# Mutations in a nanobody against 3-methyl-2-oxobutanoate hydroxymethyltransferase

The target is 3-methyl-2-oxobutanoate hydroxymethyltransferase from Flavobacterium.

Target sequence: MKKLFFVFFLVTNVIRAQEIEPKNVIENFFNGFHKKDTLALRATTHKDIVMQSVAKTKEGNKVTTESFSNFLKSIKSLPENLVFEERILDYKVQSDGLLAHVWTPYEFYVNGNLSHKGTNSFTLVKEKEQWVIIHIIDTRMR

Starting nanobody, numbered sequentially rather than by an antibody scheme: DVQLQASGGGSVQAGGSLRLSCVASQNLDIVVFLGWYRQVPGSQRERVALIADTSTYYAGSVEGRFTISRDNAKNSIYLQMNNLKPEDSAVYYCRAMFSFDYWGQGTQVTVSS

The two are predicted to dock like this:
Amino acid sequence: MKKLFFVFFLVTNVIRAQEIEPKNVIENFFNGFHKKDTLALRATTHKDIVMQSVAKTKEGNKVTTESFSNFLKSIKSLPENLVFEERILDYKVQSDGLLAHVWTPYEFYVNGNLSHKGTNSFTLVKEKEQWVIIHIIDTRMR
Amino acid sequence: DVQLQASGGGSVQAGGSLRLSCVASQNLDIVVFLGWYRQVPGSQRERVALIADTSTYYAGSVEGRFTISRDNAKNSIYLQMNNLKPEDSAVYYCRAMFSFDYWGQGTQVTVSS
Repeated sequence: MKKLFFVFFLVTNVIRAQEIEPKNVIENFFNGFHKKDTLALRATTHKDIVMQSVAKTKEGNKVTTESFSNFLKSIKSLPENLVFEERILDYKVQSDGLLAHVWTPYEFYVNGNLSHKGTNSFTLVKEKEQWVIIHIIDTRMR
Repeated sequence: DVQLQASGGGSVQAGGSLRLSCVASQNLDIVVFLGWYRQVPGSQRERVALIADTSTYYAGSVEGRFTISRDNAKNSIYLQMNNLKPEDSAVYYCRAMFSFDYWGQGTQVTVSS
């Protein structure tokens, strides 16, 4: 006499989409930046990305806004043998699974020489299982 | 935002000299890239000279004849052009990359033989 023991294994088919975390998206952005790879840069960003910068001036702090397409054109217009590096000193990440923020103090090097320092603030959103950058604002100081 | 005013263009005989000036509306101290570009009608804008921090870059066609410099106290960049040739005739644009890229309105240089 077979006693049928029903063990219900809930086989959840965990379809793991390869999710790139907010920090990895920022790392990919900087890798694209350092390589002057505008396609790689575009791939990390939302189509409606806003880019801003804060500069200290004699009249106080000034905020500027620039289109991402103009930023890409600027990168393309630099000499190919010019080497620059935005060296990220830390990644402070906050996320609720839909919205993320990444705070990155940095040093900027041109041909191996320190040019300036500052901080980036990145806002990312999750769109179709992919984190993309929707806002960048930075500071620059000597 | 940042405005660049280019000047110093004009007409000159071959072998002559001109000095281009570009005045910025903001302090240039934190500007990483400063340069001069030129364009003839029907061509793409080409880099003539660039300052990247402490390094300078020149197009091969102008090396030894042109000198780029900056004067942060005057918020200015300069292009000294010596031994000018007819092929140097173009509109010359200054460039400053502060946070983003800014361009002057251009100044015409015409070199006659």

All structures and binding outcomes here are model predictions, and experiments might show otherwise.

## Y57E

Applied to the starting design, Y57E is predicted to be binding-neutral. In CDR2, the tyrosine lies against target P79 and L82 and hydrogen-bonds to N111. Glutamate keeps only the P79 contact, which suggests that the others are dispensable or offset by small shifts elsewhere. Y57 stays.

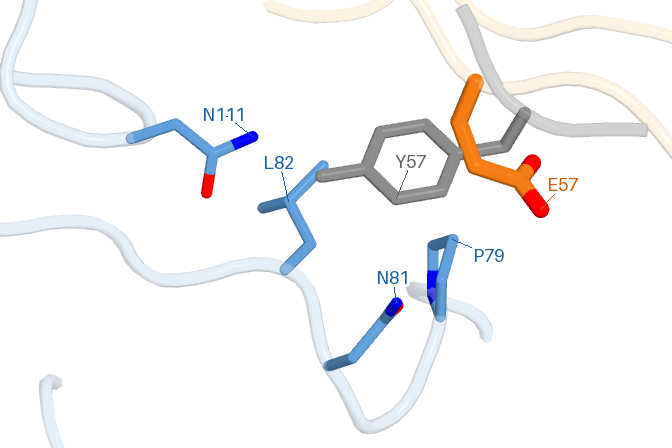
Y57E beside target P79, N81, L82 and N111, with the old side chain gray, the new one orange and target residues blue. Dashes in these pictures mark polar contacts in a single prediction; the text counts only contacts that most of the models share.

## Y57Q

Predicted affinity after Y57Q is essentially unchanged. Glutamine still reaches target P79, but leaves L82 and hydrogen-bonds to N81 in place of N111. Exchanging polar partners brings no evident advantage, and the mutation is not kept.

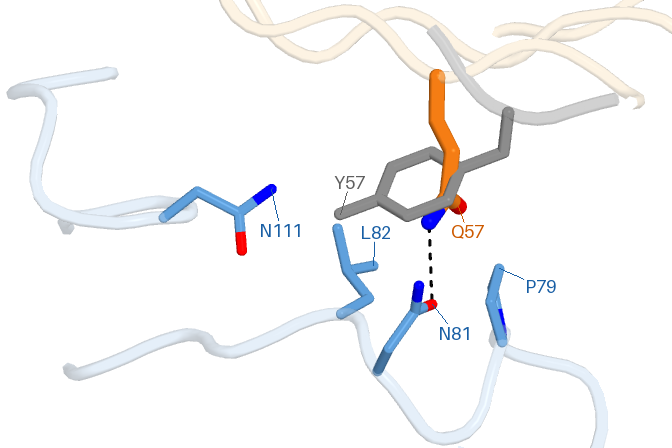
Y57Q with target P79, N81, L82 and N111.

## A52F

Against the starting design, the computed outcome of A52F is negative for binding. This CDR2 alanine touches only target L82, whereas phenylalanine also reaches F84, F108 and V110. In CDR3, however, binder F98 loses its backbone hydrogen bond to target R140, and binder F100 leaves target T65 and E66. The bulky ring may gain local contact at the expense of how CDR3 sits. A52 stays.

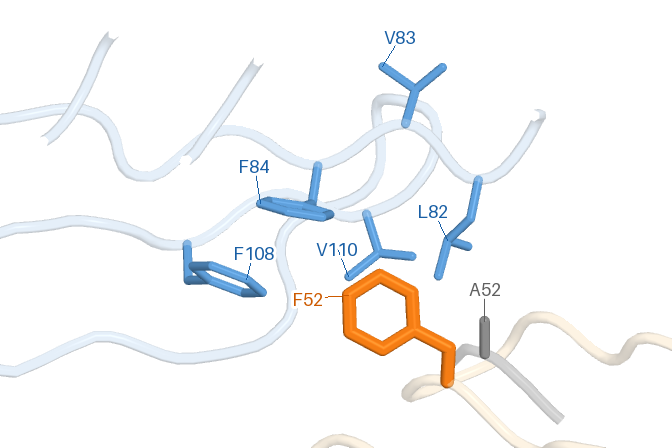
A52F with target L82, F84, F108 and V110.

## Y57D

In the model, the Y57D mutant seems to bind about as strongly as the starting design. Like glutamate, aspartate retains target P79 and gives up L82 and N111, again suggesting that the aromatic ring is optional. The mutation is set aside.

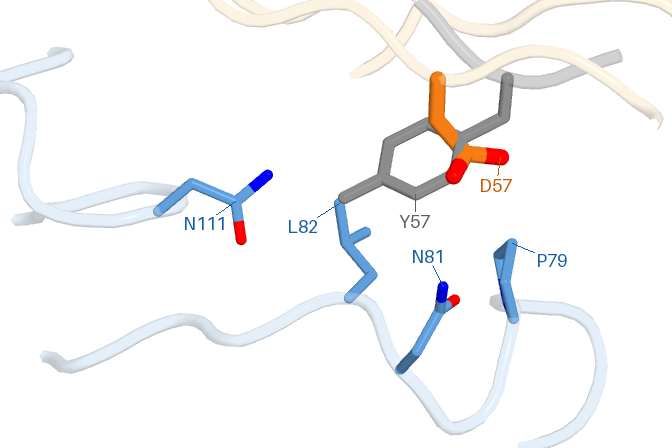
Y57D with target P79, N81, L82 and N111.

## Y57L

In the Y57L mutant, the modelled interaction with the target is preserved. Leucine maintains the nonpolar contacts with target P79 and L82, but its side chain cannot hydrogen-bond to N111. It fares much like the polar replacements and is not kept.

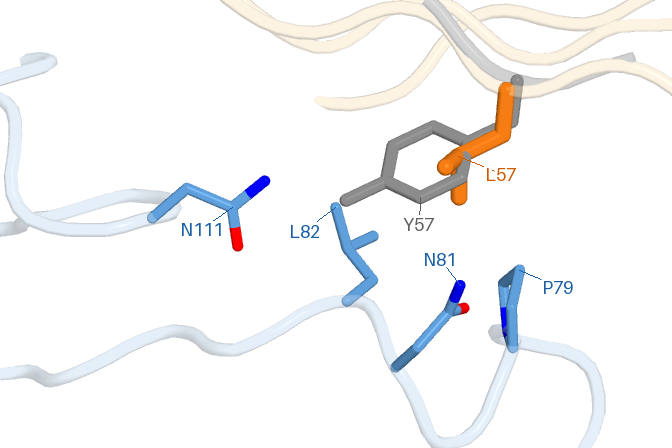
Y57L with target P79, N81, L82 and N111.

## I30K

If I30K is made, binding is expected to be poorer. The CDR1 isoleucine only grazes target A55 and R142. The mutant gains a backbone hydrogen bond to target R140, but placing a positive charge near two arginines plausibly costs more than that bond returns. I30 stays.

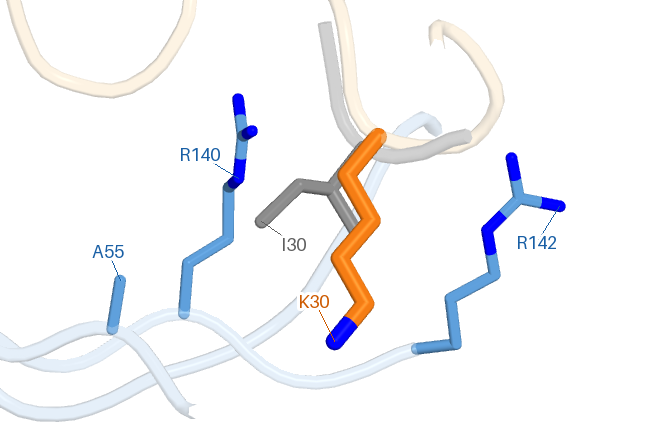
I30K with target A55, R140 and R142.

## S55R

Applied to the starting design, S55R is neutral for predicted binding. The CDR2 serine hydrogen-bonds to target N111, while arginine simply rests against it. The position appears to tolerate a long, charged side chain without profiting from it, and serine is retained.

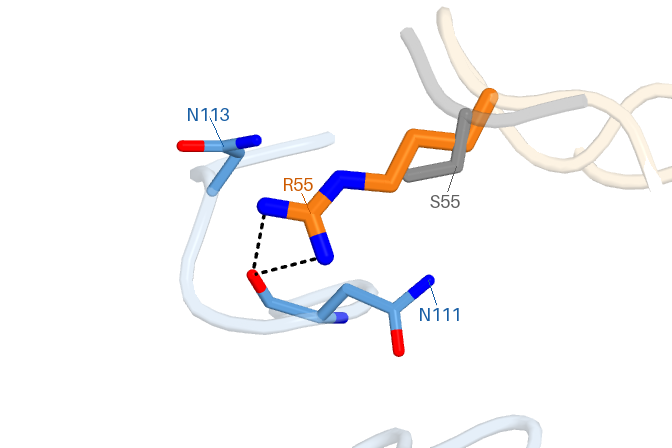
S55R with target N111 and N113.

## S99Q

Computed affinity after S99Q is about the same. The CDR3 serine hydrogen-bonds to target S53. Glutamine loses that bond and only skims nearby target residues, including M51, Q52 and R140, so the bond seems to matter little. The mutation is dropped.

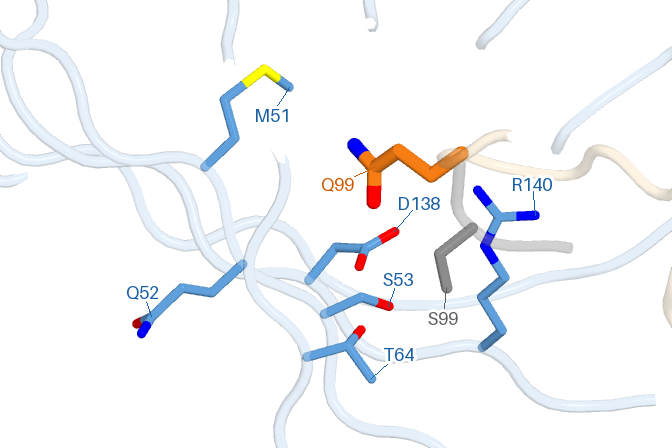
S99Q with target M51, Q52, S53, T64, D138 and R140.

## I30V

Compared with the starting design, I30V gives a flat computed outcome. Valine settles against target R142, which isoleucine only brushes. A smaller uncharged side chain thus appears acceptable here, but the starting design remains the best design so far.

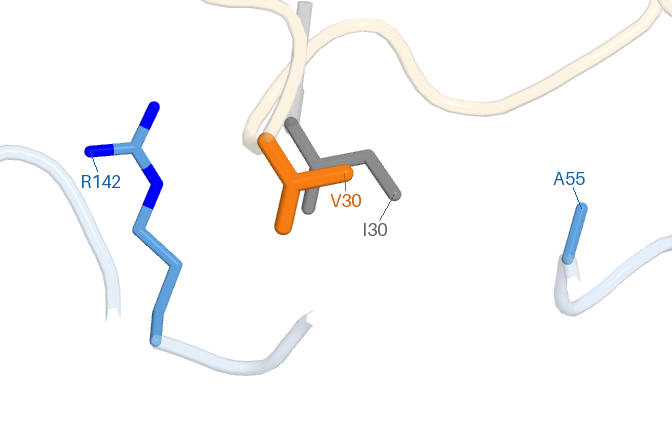
I30V with target A55 and R142.

## D53G

The D53G mutant is predicted to bind more strongly than the best design so far. The CDR2 aspartate contacts target V110, and glycine nearly loses that contact, while binder F100 gains a backbone hydrogen bond to target E66. Removing a carboxylate from beside a nonpolar valine may lower the cost of shedding water, or glycine may let the loop relax. D53G is carried forward.

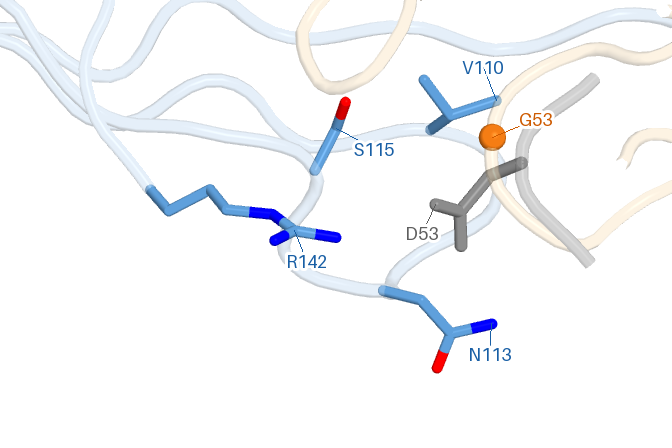
D53G with target V110, N113, S115 and R142.

## I30R

With I30R added to the D53G design, the modelled interaction is greatly weakened. In this background isoleucine lies against target R140 and R142. Arginine still touches R142 but brings a like charge close to it, and binder F100 loses its backbone bond to target E66. Together with I30K, this points to charge repulsion. The mutation is not kept.

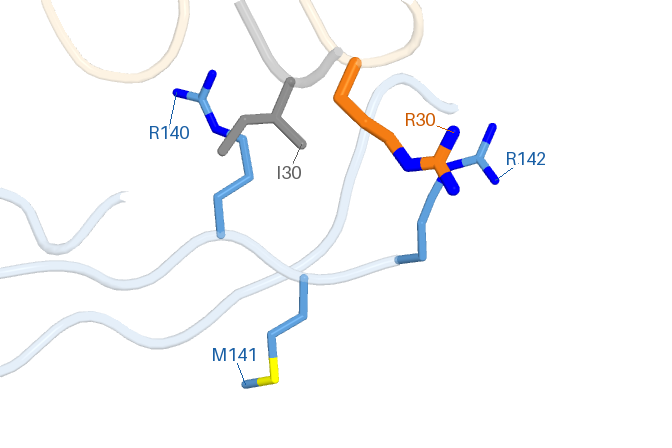
I30R with target R140, M141 and R142.

## I30F, G53Y and S99G

If I30F, G53Y and S99G are made together, binding is expected to be better than with the best design so far. Binder F30 adds target M141 to the existing R140 and R142 contacts, offering an uncharged aromatic face of the kind that suits arginine. Where glycine hardly reaches target V110, Y53 spreads across V110, N113, L114 and S115 and hydrogen-bonds to the L114 backbone.

In CDR3, G99 trades the serine's hydrogen bonds, here to target S53 and R140, for a backbone bond to T64. No mutant isolates these mutations, so the gain belongs to the set, and all three are carried forward.

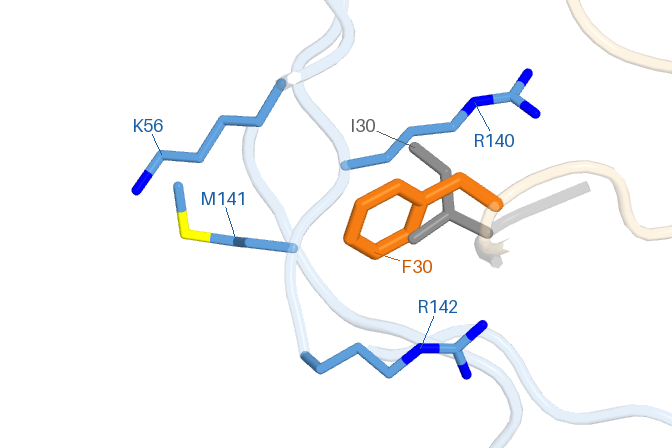
I30F with target K56, R140, M141 and R142.

## T54E

Applied to the best design so far, T54E is predicted to be binding-neutral. Threonine and glutamate alike make only glancing contact with target N113, so this CDR2 position seems peripheral. Some CDR3 contacts lapse and binder Q26 gains one with target T57, without a clear net effect. T54 stays.

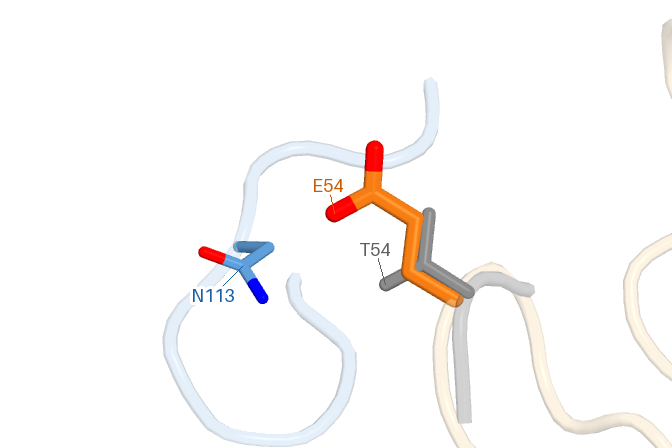
T54E with target N113.

## Q26T, F33I and F100E

Predicted affinity after Q26T, F33I and F100E is reduced. In CDR1, Q26 touches and hydrogen-bonds to target K62, whereas threonine finds no lasting partner. Binder F33 spans target L78 and L82, but isoleucine reaches only L78.

In CDR3, E100 keeps the phenylalanine's contact with target T64 but loses the backbone bond to E66, a potentially unfavorable neighbor for another acid. Any of these mutations could contribute to the decline, and none is kept.

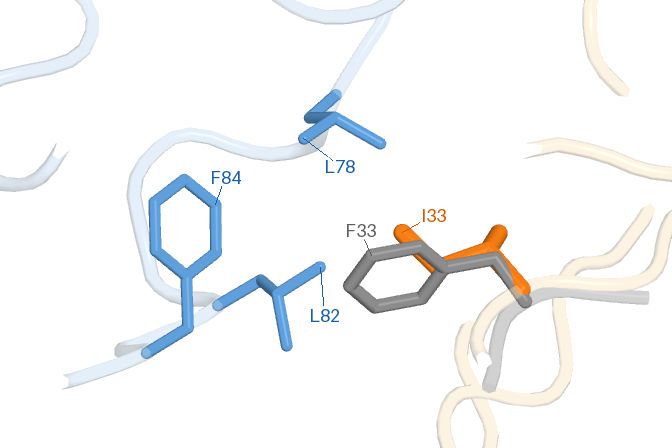
Binder F33I with target L78, L82 and F84.

## M97F

Against the best design so far, the computed outcome of M97F is positive for binding. The CDR3 methionine only brushes target S74 and S77, while phenylalanine sits against S74 and L78. The rigid ring probably covers this partly nonpolar helix end more fully.

Elsewhere, binder F98 gains contact with target F71, and hydrogen bonds form to target R140 and N70 as others to S77 and E66 lapse. M97F is carried forward.

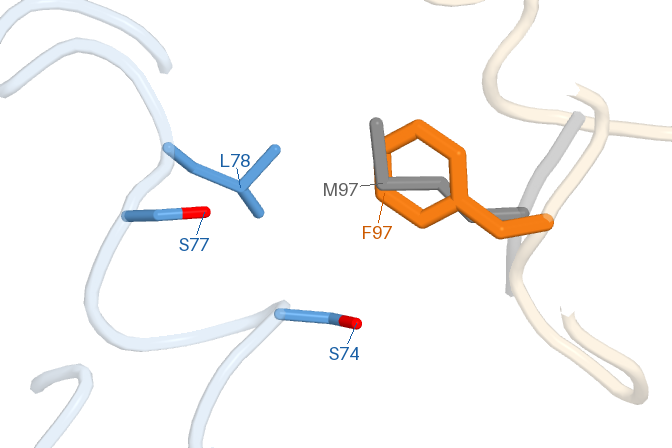
M97F with target S74, S77 and L78.

## L50S

In the model, the L50S mutant binds far less strongly than the best design so far. The CDR2 leucine rests on target P79, but the small, polar serine makes no stable contact. The nanobody shifts on the target, and binder D29 and F30 lose their backbone bonds to target R142 and R140. Leucine therefore seems to help position the whole binder, and it is retained.

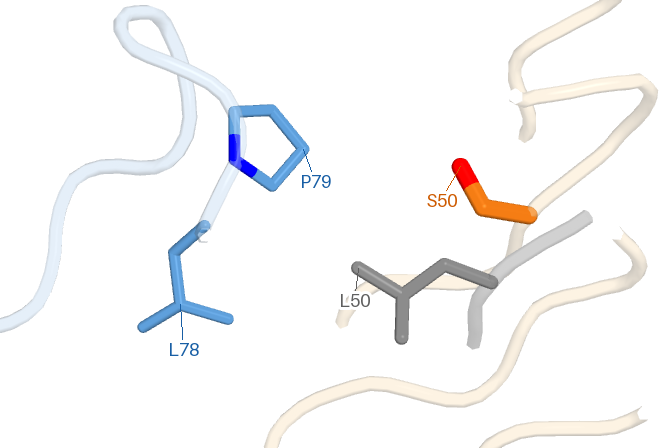
L50S with target L78 and P79.

## I30F, D53Y, M97F and S99G combined

The best design overall carries I30F, D53Y (by way of glycine), M97F and S99G. Its predicted binding is far better than that of the starting design, and its interface is modelled with confidence.

Final sequence: DVQLQASGGGSVQAGGSLRLSCVASQNLDFVVFLGWYRQVPGSQRERVALIAYTSTYYAGSVEGRFTISRDNAKNSIYLQMNNLKPEDSAVYYCRAFFGFDYWGQGTQVTVSS

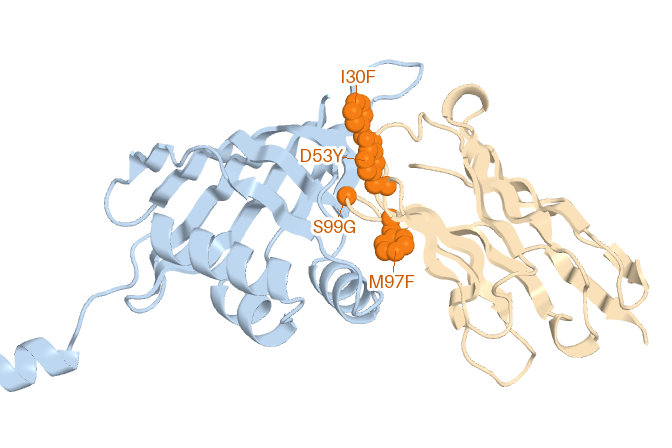
The final complex, with the target pale blue, the binder pale orange and side chains that differ from the start as orange spheres.

Against this target, the predictions favor nonpolar coverage of L78, P79 and L82, supplied by binder L50, F97 and probably F33. Binder F98, never varied, sits among target F33, F71, I75 and F108. The predictions also favor an uncharged residue at binder position 30, beside target R140 and R142, and glycine over aspartate at 53, beside target V110. Aromatic rings at 30 and 53 with glycine at 99 do better still, though the evidence supports them only as a set. Binder positions 54, 55 and 57 tolerate the replacements tried without gaining from them.

The predictions disfavor a positive charge at binder position 30, a small polar residue at 50, a bulky ring at 52, and the combination of Q26T, F33I and F100E.